# Reading a nanobody interface on a DUF4890 protein, one swap at a time

The target is a DUF4890 domain-containing protein from Sphingobacteriaceae.

Target sequence: MKKYILSIALLLAVATGTFAQQVASAEERAKWLTENSTKGITLTPEQKSKIYAIGLERANAVDALRVEAGEGKKPDAVKMKAIIQKFDAGVSSILSDEQKATLKAKAEEAKAKKAAAGK

Starting nanobody, numbered sequentially along the chain: QVQLVESGGGLVQAGASLRLSCAASGSTFDFLFQEFGWYRQAPGKQRELVAAIESPFDFINYADSVKGRFTISRDRAKNMVYLQMNSLKPEDTAVYYCNFDSLSLNKEEDSWGQGTQVTVSS

Computed backbone of the complex, before any changes:
């Protein structure tokens, strides 16, 4: 059934995880982060590999924090935000200055278009 | 600024169902990672988490007292968050609040709706 058919990664997450939730595996989340954290920028294969590695570190850290919190409880918000920030800083250190300027320009252009559209 | 408006509350009998809706507006897309939650507060009690959903991977948390009865979900196209409440008990009587939390240390944004009353009579 389509609403219950998740990516292959979610099936693998169920097989490898102890979580009650049906979420993508750490590997699939890292792949998603690699593809989506720098949308609109062409990455070299080396950059993709490095971003994937830190994305996997992020995914594993999030999983560990959720296990620490226990079933049905929210993870510590400060620790969660620190994990996310470490990933963001890592991506920033991997991108060239030109790539970072392009992402900033695209983000500012998108915000301007949204403001002009009446929101 | 994210603005949140809840609806769907009401007076129902024990065992009934209700669906709460939270309409989000404003700059939710500015954050790659974000969390929407439902909290409730009964008279004389502290506000407590009911359910939360964390984007983009849809990690979900439920309070033990609602597991198996309540379901949180999100419609990203409509920028809506829902709480399906089944098998309601008098103990579920509370004002229910929608919450948005950005998960960024550099852009903290924590927004609350006005609340919607849910009353479950025995």
């Amino acid at each position: 059934m389509k609403k219950y058919i998740l990516s292959i990664a979610l099936l693998l997450a169920v097989a490898t995880g102890t979580f009650a939730q049906q979420v993508a595996s750490a590997e699939e989340r890292a792949k998603w982060l690699t593809e989506n954290s720098t949308k609109g920028i062409t990455l070299t294969p080396e950059q993709k590999s490095k971003i994937y590695a830190i994305g996997l570190e992020r995914a594993n850290a999030v999983d560990a924090l959720r296990v620490e919190a226990g079933e049905g409880k929210k993870p510590d918000a400060v620790k969660m935000k620190a994990i996310i920030q470490k990933f963001d800083a890592g991506v920033s250190s991997i991108l060239s200055d030109e790539q970072k300027a392009t992402l900033k320009a695209k983000a500012e252009e998108a915000k301007a278009k949204k403001a002009a559209a009446g929101k | 600024q994210v603005q949140l408006v809840e609806s769907g509350g009401g007076l129902v009998q024990a065992g009934a169902s209700l669906r709460l809706s939270c309409a989000a507006s404003g700059s939710t897309f500015d954050f790659l990672f974000q969390e929407f939650g439902w909290y409730r507060q009964a008279p004389g009690k502290q506000r407590e988490l009911v359910a939360a959903i964390e984007s983009p991977f849809d990690f979900i948390n439920y309070a033990d007292s609602v597991k198996g009865r309540f379901t949180i979900s999100r419609d990203r196209a409509k920028n809506m968050v829902y709480l399906q409440m089944n098998s309601l008990k008098p103990e579920d009587t509370a004002v229910y609040y929608c919450n948005f939390d950005s998960l960024s240390l550099n852009k903290e944004e924590d927004s609350w709706g006005q609340g919607t009353q849910v009353t479950v009579s025995s």

Structures and binding effects alike are computed here, not measured, and none should be taken as an experimental finding.

## The tip of CDR2 and the start of CDR1

The first variant combined Asn61Asp, in CDR2, with Ser102Tyr, in CDR3. It ranked lower than the starting design, which remained the working design. Asn61 had packed against the target's Gly72 and Lys73, while Ser102 made only a light contact with the target's Lys81. The model could not place the altered interface with confidence, so there are no new contacts to read. An acid near Lys73 sounds reasonable on charge alone, and the contacts do not explain the drop.

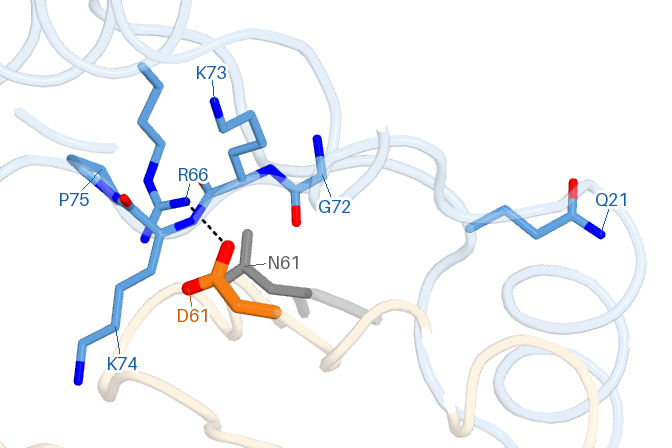
Close-up of Asn61Asp near the target's Gly72, Lys73 and Lys74, with the old side chain gray, the new one orange and the target's residues blue. In every panel, a dashed line is a polar contact in that particular model; the description keeps to bonds found in a majority of the models.

Next came Phe29Tyr and Leu32Phe, both in CDR1. Together they were predicted to impair binding, and the working design did not change. Before the swaps, Phe29 lay against the target's Lys114 and Leu32 against its Trp32. Again the model gave no dependable placement. Both replacements are aromatic, so ring character alone was evidently not enough to help here, but the pair cannot be separated.

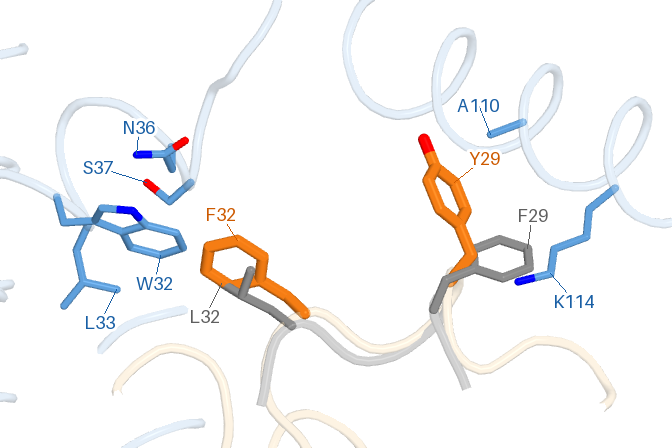
Close-up of Phe29Tyr and Leu32Phe, with the target's Trp32, Leu33 and Lys114 among the residues drawn.

A single swap at the same CDR1 position followed: Phe29Asp. The modelled interface improved, and Asp29 was carried forward. Where the phenylalanine had rested on the target's Lys114, the aspartate formed a salt bridge with it. Opposite charges offer a likely reason for the gain. Elsewhere, the binder's Asn106 picked up a hydrogen bond to the target's Gln85.

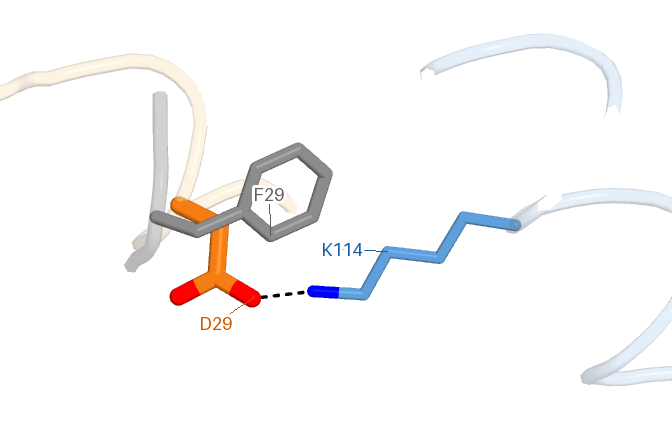
Close-up of Phe29Asp beside the target's Lys114.

## Where CDR1 and CDR3 share a helix

Phe33Tyr, in CDR1, was then paired with Leu103Ile, in CDR3. This variant ranked lower than the working design, so neither swap was kept. Phe33 had packed against the target's Leu33, Arg58 and Ile84; Tyr33 sat on Met80 and Ile84 instead. Residue 103 moved from Ile84 to Lys81. The binding pose shifted too, and Asp101 of the binder lost its salt bridge with the target's Lys81. Tyrosine keeps the aromatic ring, so loss of aromaticity cannot be the explanation, and the contacts do not single out another.

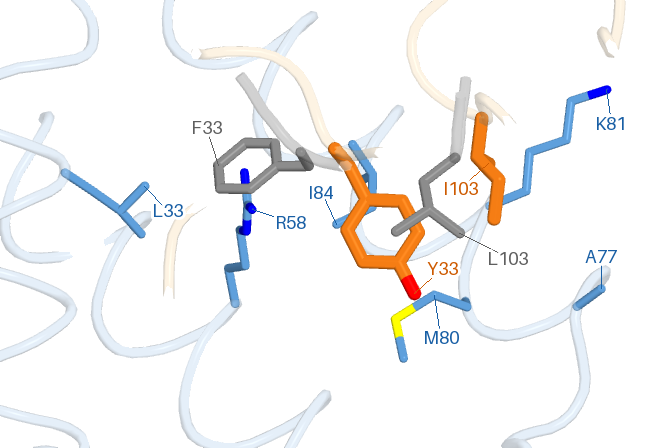
Close-up of Phe33Tyr and Leu103Ile, with the target's Leu33, Arg58, Met80, Lys81 and Ile84 among the residues drawn.

Leu103Ile appeared again, this time with Phe31Asn in CDR1. The pair was predicted to improve binding, and both swaps joined the working design. Residue 31 had no lasting contact with the target before or after, so trading its greasy ring for a polar side chain probably gave up little. Ile103 packed against the target's Lys81 rather than Ile84. With a shift in pose, Leu32 gained packing on the target's Leu33, Asn36 and Ser37, but Asp29 lost its salt bridge with Lys114. The contacts therefore point both ways, and the gain belongs to the pair.

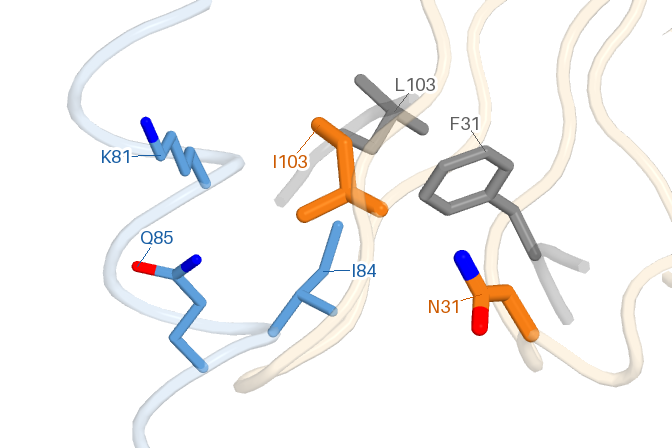
Close-up of Phe31Asn and Leu103Ile near the target's Lys81, Ile84 and Gln85.

## CDR1 between Trp32 and Lys74

Three swaps came together in the next variant: Leu32Ile and Glu35Asp in CDR1, and Ile60Asp in CDR2. It ranked far lower, and the working design stood. Leu32 had nestled among the target's Trp32, Leu33, Asn36 and Ser37, with its backbone hydrogen-bonded to Arg58. Glu35 held a salt bridge with the target's Lys74, and Ile60 only grazed Gly72. None of the replacements could be placed confidently. Aspartate keeps the charge of glutamate but is shorter, which may have weakened the pairing with Lys74; the share owed to each swap is unknown.

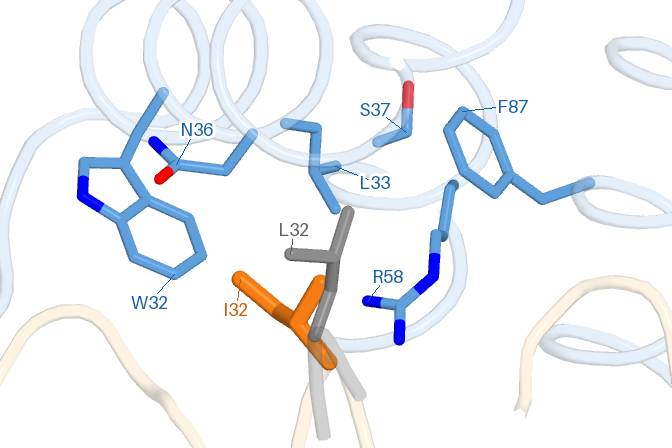
Close-up of Leu32Ile, with the target's Trp32, Leu33, Asn36, Ser37 and Arg58 among the residues drawn.

Ser27Leu and Glu35Tyr, in CDR1, were joined by Ile103Val in CDR3. The modelled interaction got weaker, and the working design was left alone. Ser27 lost a slight contact with the target's Lys114. Tyr35 packed against Lys74 and Pro75 in place of the salt bridge, although the binder's Asp101 formed a new one with Lys74. Val103 touched Ala77, Met80, Lys81 and Ile84, a broader greasy surface than Ile103 had used. With those gains set against lost Leu32 packing in a shifted pose, the contacts do not settle why the variant fell.

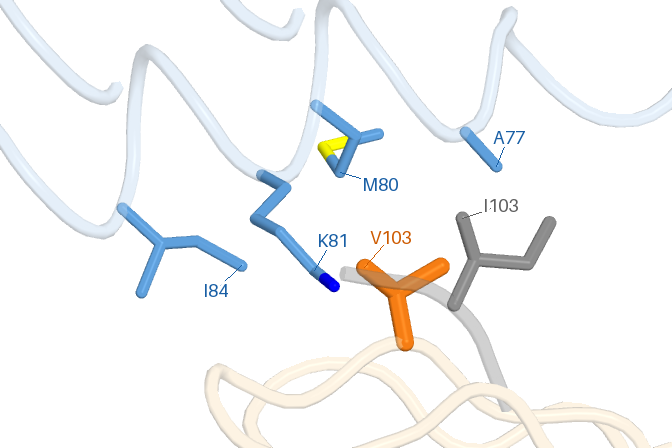
Close-up of Ile103Val near the target's Ala77, Met80, Lys81 and Ile84, with the old binder laid onto the new pose.

## CDR3 alongside Gln85 and Asp88

The following variant carried Pro56Val in CDR2 with Ser104Thr and Leu105Tyr in CDR3. It ranked lower, so the working design was retained. Val56 still packed against the target's Trp32, as proline had. Thr104 lost the backbone hydrogen bond that Ser104 made to Gln85. Leu105 had packed on Asp88 and Ala89, with a backbone hydrogen bond to Asp88; Tyr105 made only passing contacts with Asp88, Ser92 and Lys100. The larger side chain may have fitted poorly there, though the other swaps could have contributed.

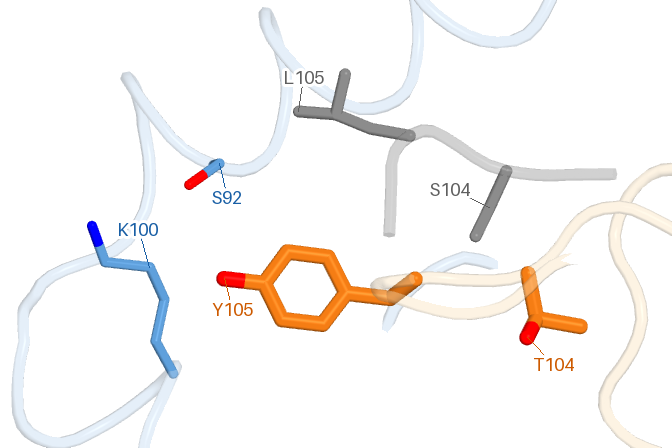
Close-up of Ser104Thr and Leu105Tyr near the target's Ser92 and Lys100, with the old binder laid onto the new pose.

Glu35Lys, in CDR1, was tested with Glu108Thr, in CDR3. Binding was predicted to be far worse, and neither swap was adopted. Glu35 had paired with the target's Lys74. Glu108 had formed a salt bridge with Lys81 and a hydrogen bond to Gln85. The new interface had no trustworthy placement, but a lysine facing Lys74 would probably meet repulsion where there had been attraction. How much Thr108 added to the damage cannot be told.

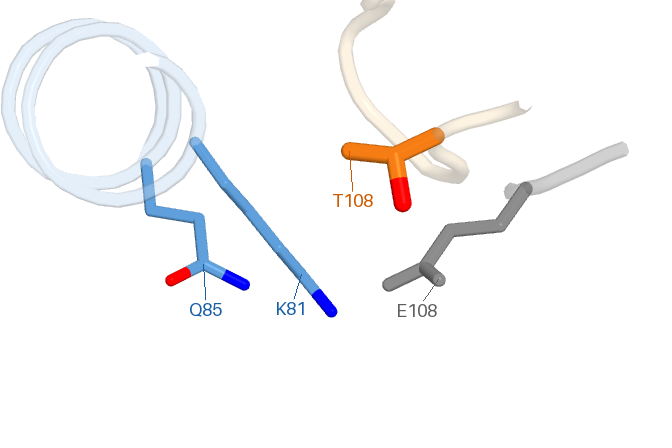
Close-up of Glu108Thr near the target's Lys81 and Gln85.

## Tyr33, residue 101 and the lysines

Phe33Tyr returned, now beside Asp101Glu in CDR3. This variant ranked higher, and both swaps entered the working design. Residue 33 packed against the target's Met80 and Ile84 as either phenylalanine or tyrosine. Asp101 had lacked a lasting contact, whereas Glu101 formed a salt bridge with Lys74. A longer acid reaching a lysine is a plausible source of the gain, but the swaps were not tested apart. The pose also shifted: Asn31 gained packing on Trp32, while Leu32 lost its packing on Trp32, Leu33 and Asn36.

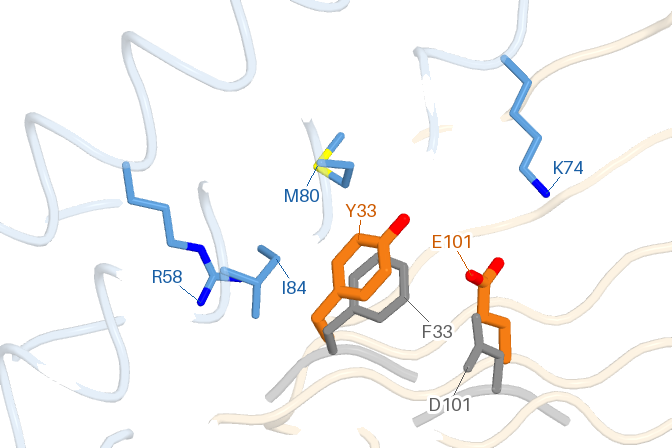
Close-up of Phe33Tyr and Asp101Glu near the target's Arg58, Lys74, Met80 and Ile84.

## Phe59 and the CDR3 contacts

Asp30Glu in CDR1, Phe59Ile in CDR2 and Leu105Ala in CDR3 made up the next variant. It ranked far below the working design, which was kept. Residue 30 had no steady contact in either form. Phe59 had packed against the target's Val23, Arg29, Val62 and Arg66; the smaller Ile59 kept only Val23 and Arg66. Ala105 made backbone hydrogen bonds to Gln85 and Asp88 but lost the leucine's packing. The reduced reach of residue 59 is a likely contributor, not a proven sole cause.

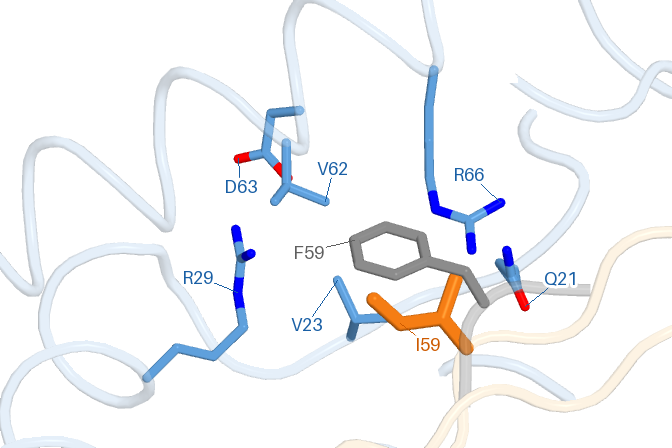
Close-up of Phe59Ile, with the target's Val23, Arg29, Val62 and Arg66 among the residues drawn.

One CDR3 swap was then tried alone: Ile103Asn. The modelled interface deteriorated, and isoleucine stayed. Ile103 had packed against the target's Lys81, Ile84 and Gln85. Asn103 kept Lys81 and gained a backbone hydrogen bond to Gln85, but lost its packing on Ile84. A polar side chain is probably a poorer match for that greasy neighbor.

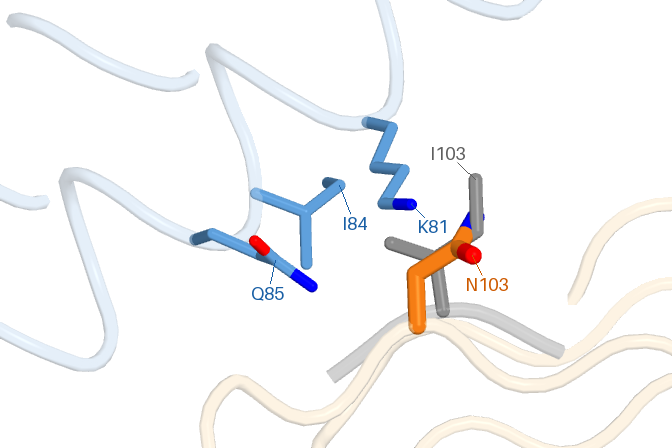
Close-up of Ile103Asn near the target's Lys81, Ile84 and Gln85.

Asp30Glu and Leu105Ala were next tested without any change at Phe59. The pair was predicted to impair binding, and the working design held. Glu30, like Asp30, found no steady partner. Ala105 kept just a faint contact with Asp88, losing the packing on Asp88 and Ala89 and the backbone hydrogen bond. The smaller side chain offers less surface, which may explain part of the decline, but Asp30Glu was present as well.

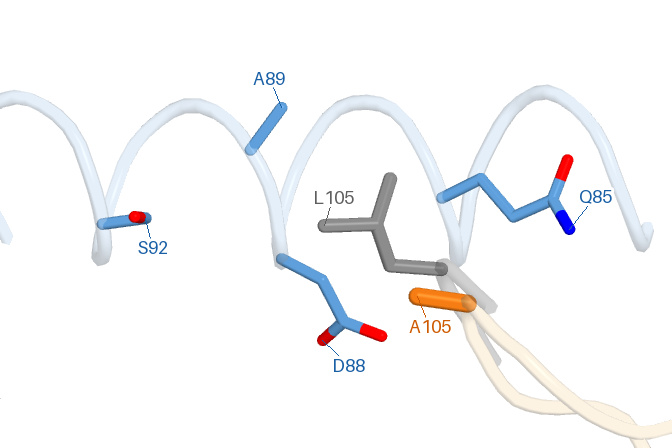
Close-up of Leu105Ala near the target's Gln85, Asp88, Ala89 and Ser92.

Phe59Ser, in CDR2, was made on its own. It ranked lower, and phenylalanine was kept. The serine abandoned the packing on Val23, Arg29, Val62 and Arg66, leaving a glancing contact with the target's Gln21. Asn61 gained side-chain hydrogen bonds to the backbone of Gly72 and Lys73, yet the variant still fell. Loss of a large aromatic surface is the likeliest reason.

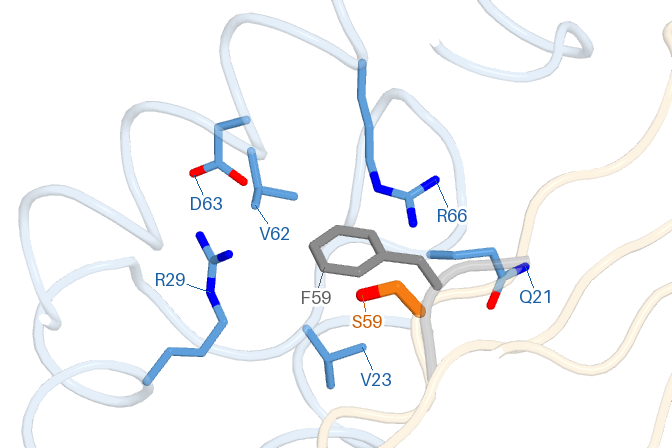
Close-up of Phe59Ser, with the target's Gln21, Val23, Arg29, Val62 and Arg66 among the residues drawn.

## The far end of CDR3

Leu105Ala came back with Glu108Ile and Asp110Glu, all in CDR3. The modelled interaction got stronger, and all the swaps were carried forward. Ala105 now packed against the target's Gln85 and made a backbone hydrogen bond to it. Ile108 gave up the salt bridge with Lys81 and the hydrogen bond to Gln85, packing instead against Ala77, Val78 and Lys81. Glu110 brushed Lys74. Greasy packing at residue 108 plausibly repaid the lost charge pairing, but the gain cannot be assigned to one swap.

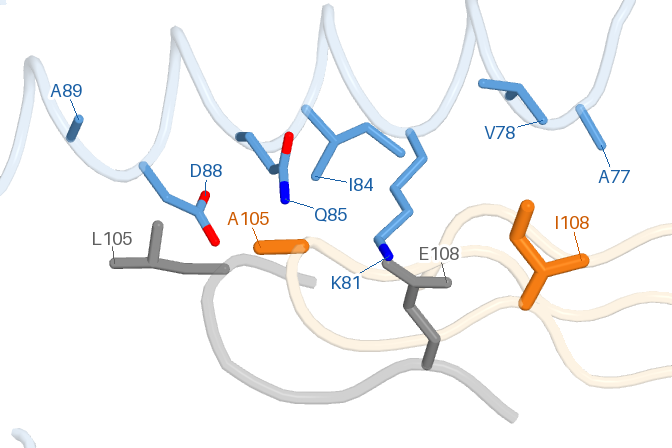
Close-up of Leu105Ala and Glu108Ile, with the target's Ala77, Val78, Lys81, Gln85 and Asp88 among the residues drawn.

This last variant is the overall best, predicted to bind far better than the starting design, with a confidently modelled interface.

Final design: QVQLVESGGGLVQAGASLRLSCAASGSTDDNLYQEFGWYRQAPGKQRELVAAIESPFDFINYADSVKGRFTISRDRAKNMVYLQMNSLKPEDTAVYYCNFESISANKIEESWGQGTQVTVSS

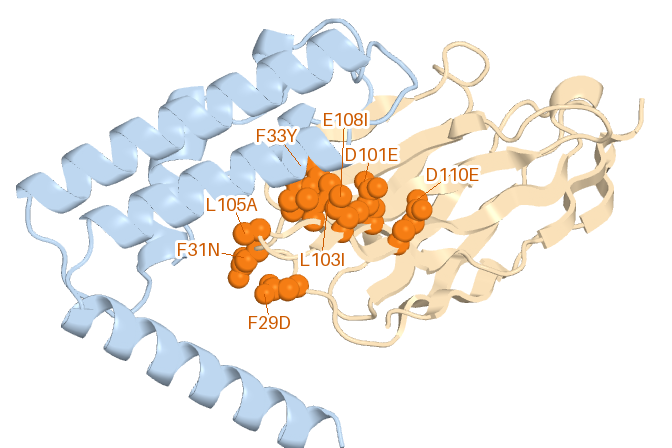
The whole final complex, with the target pale blue, the binder pale orange and the side chains that differ from the start shown as orange spheres.

## What this target wants from a binder

The predictions favor a large aromatic at binder position 59, set against the target's Val23, Arg29 and Arg66. This is the clearest lesson: serine alone lowered the ranking, and isoleucine was part of a much worse variant. Nearby, Pro56 and Phe57 cover Trp32, and Phe57 also reaches Arg29.

In CDR3, position 103 favors a greasy side chain against Ala77, Met80, Lys81 and Ile84; asparagine alone was unfavorable. Isoleucine at 108 suits Ala77 and Val78 in the final model. Position 105 depends on its surroundings: alanine appeared in both weaker and stronger variants, while tyrosine occurred only in a weaker one. Tyrosine at 33 was likewise tried with both results, and packs against Met80 in the final model.

Charge and polarity matter around the rim. Glu54 pairs with Arg66, Lys67 with Glu71, and Tyr39 and Asn99 hydrogen-bond to Lys74. Asn61 uses its side chain to reach the backbone of Gly72 and Lys73. Acids facing the target's lysines look sensible, and a lysine at 35 looks risky, though it was never tested alone. Not every helpful swap kept its first contact: the salt bridges first seen for Asp29 and Glu101 are absent from the final model. Asp64 also lies close to the target's Glu71, a like-charge pairing best avoided in a new design.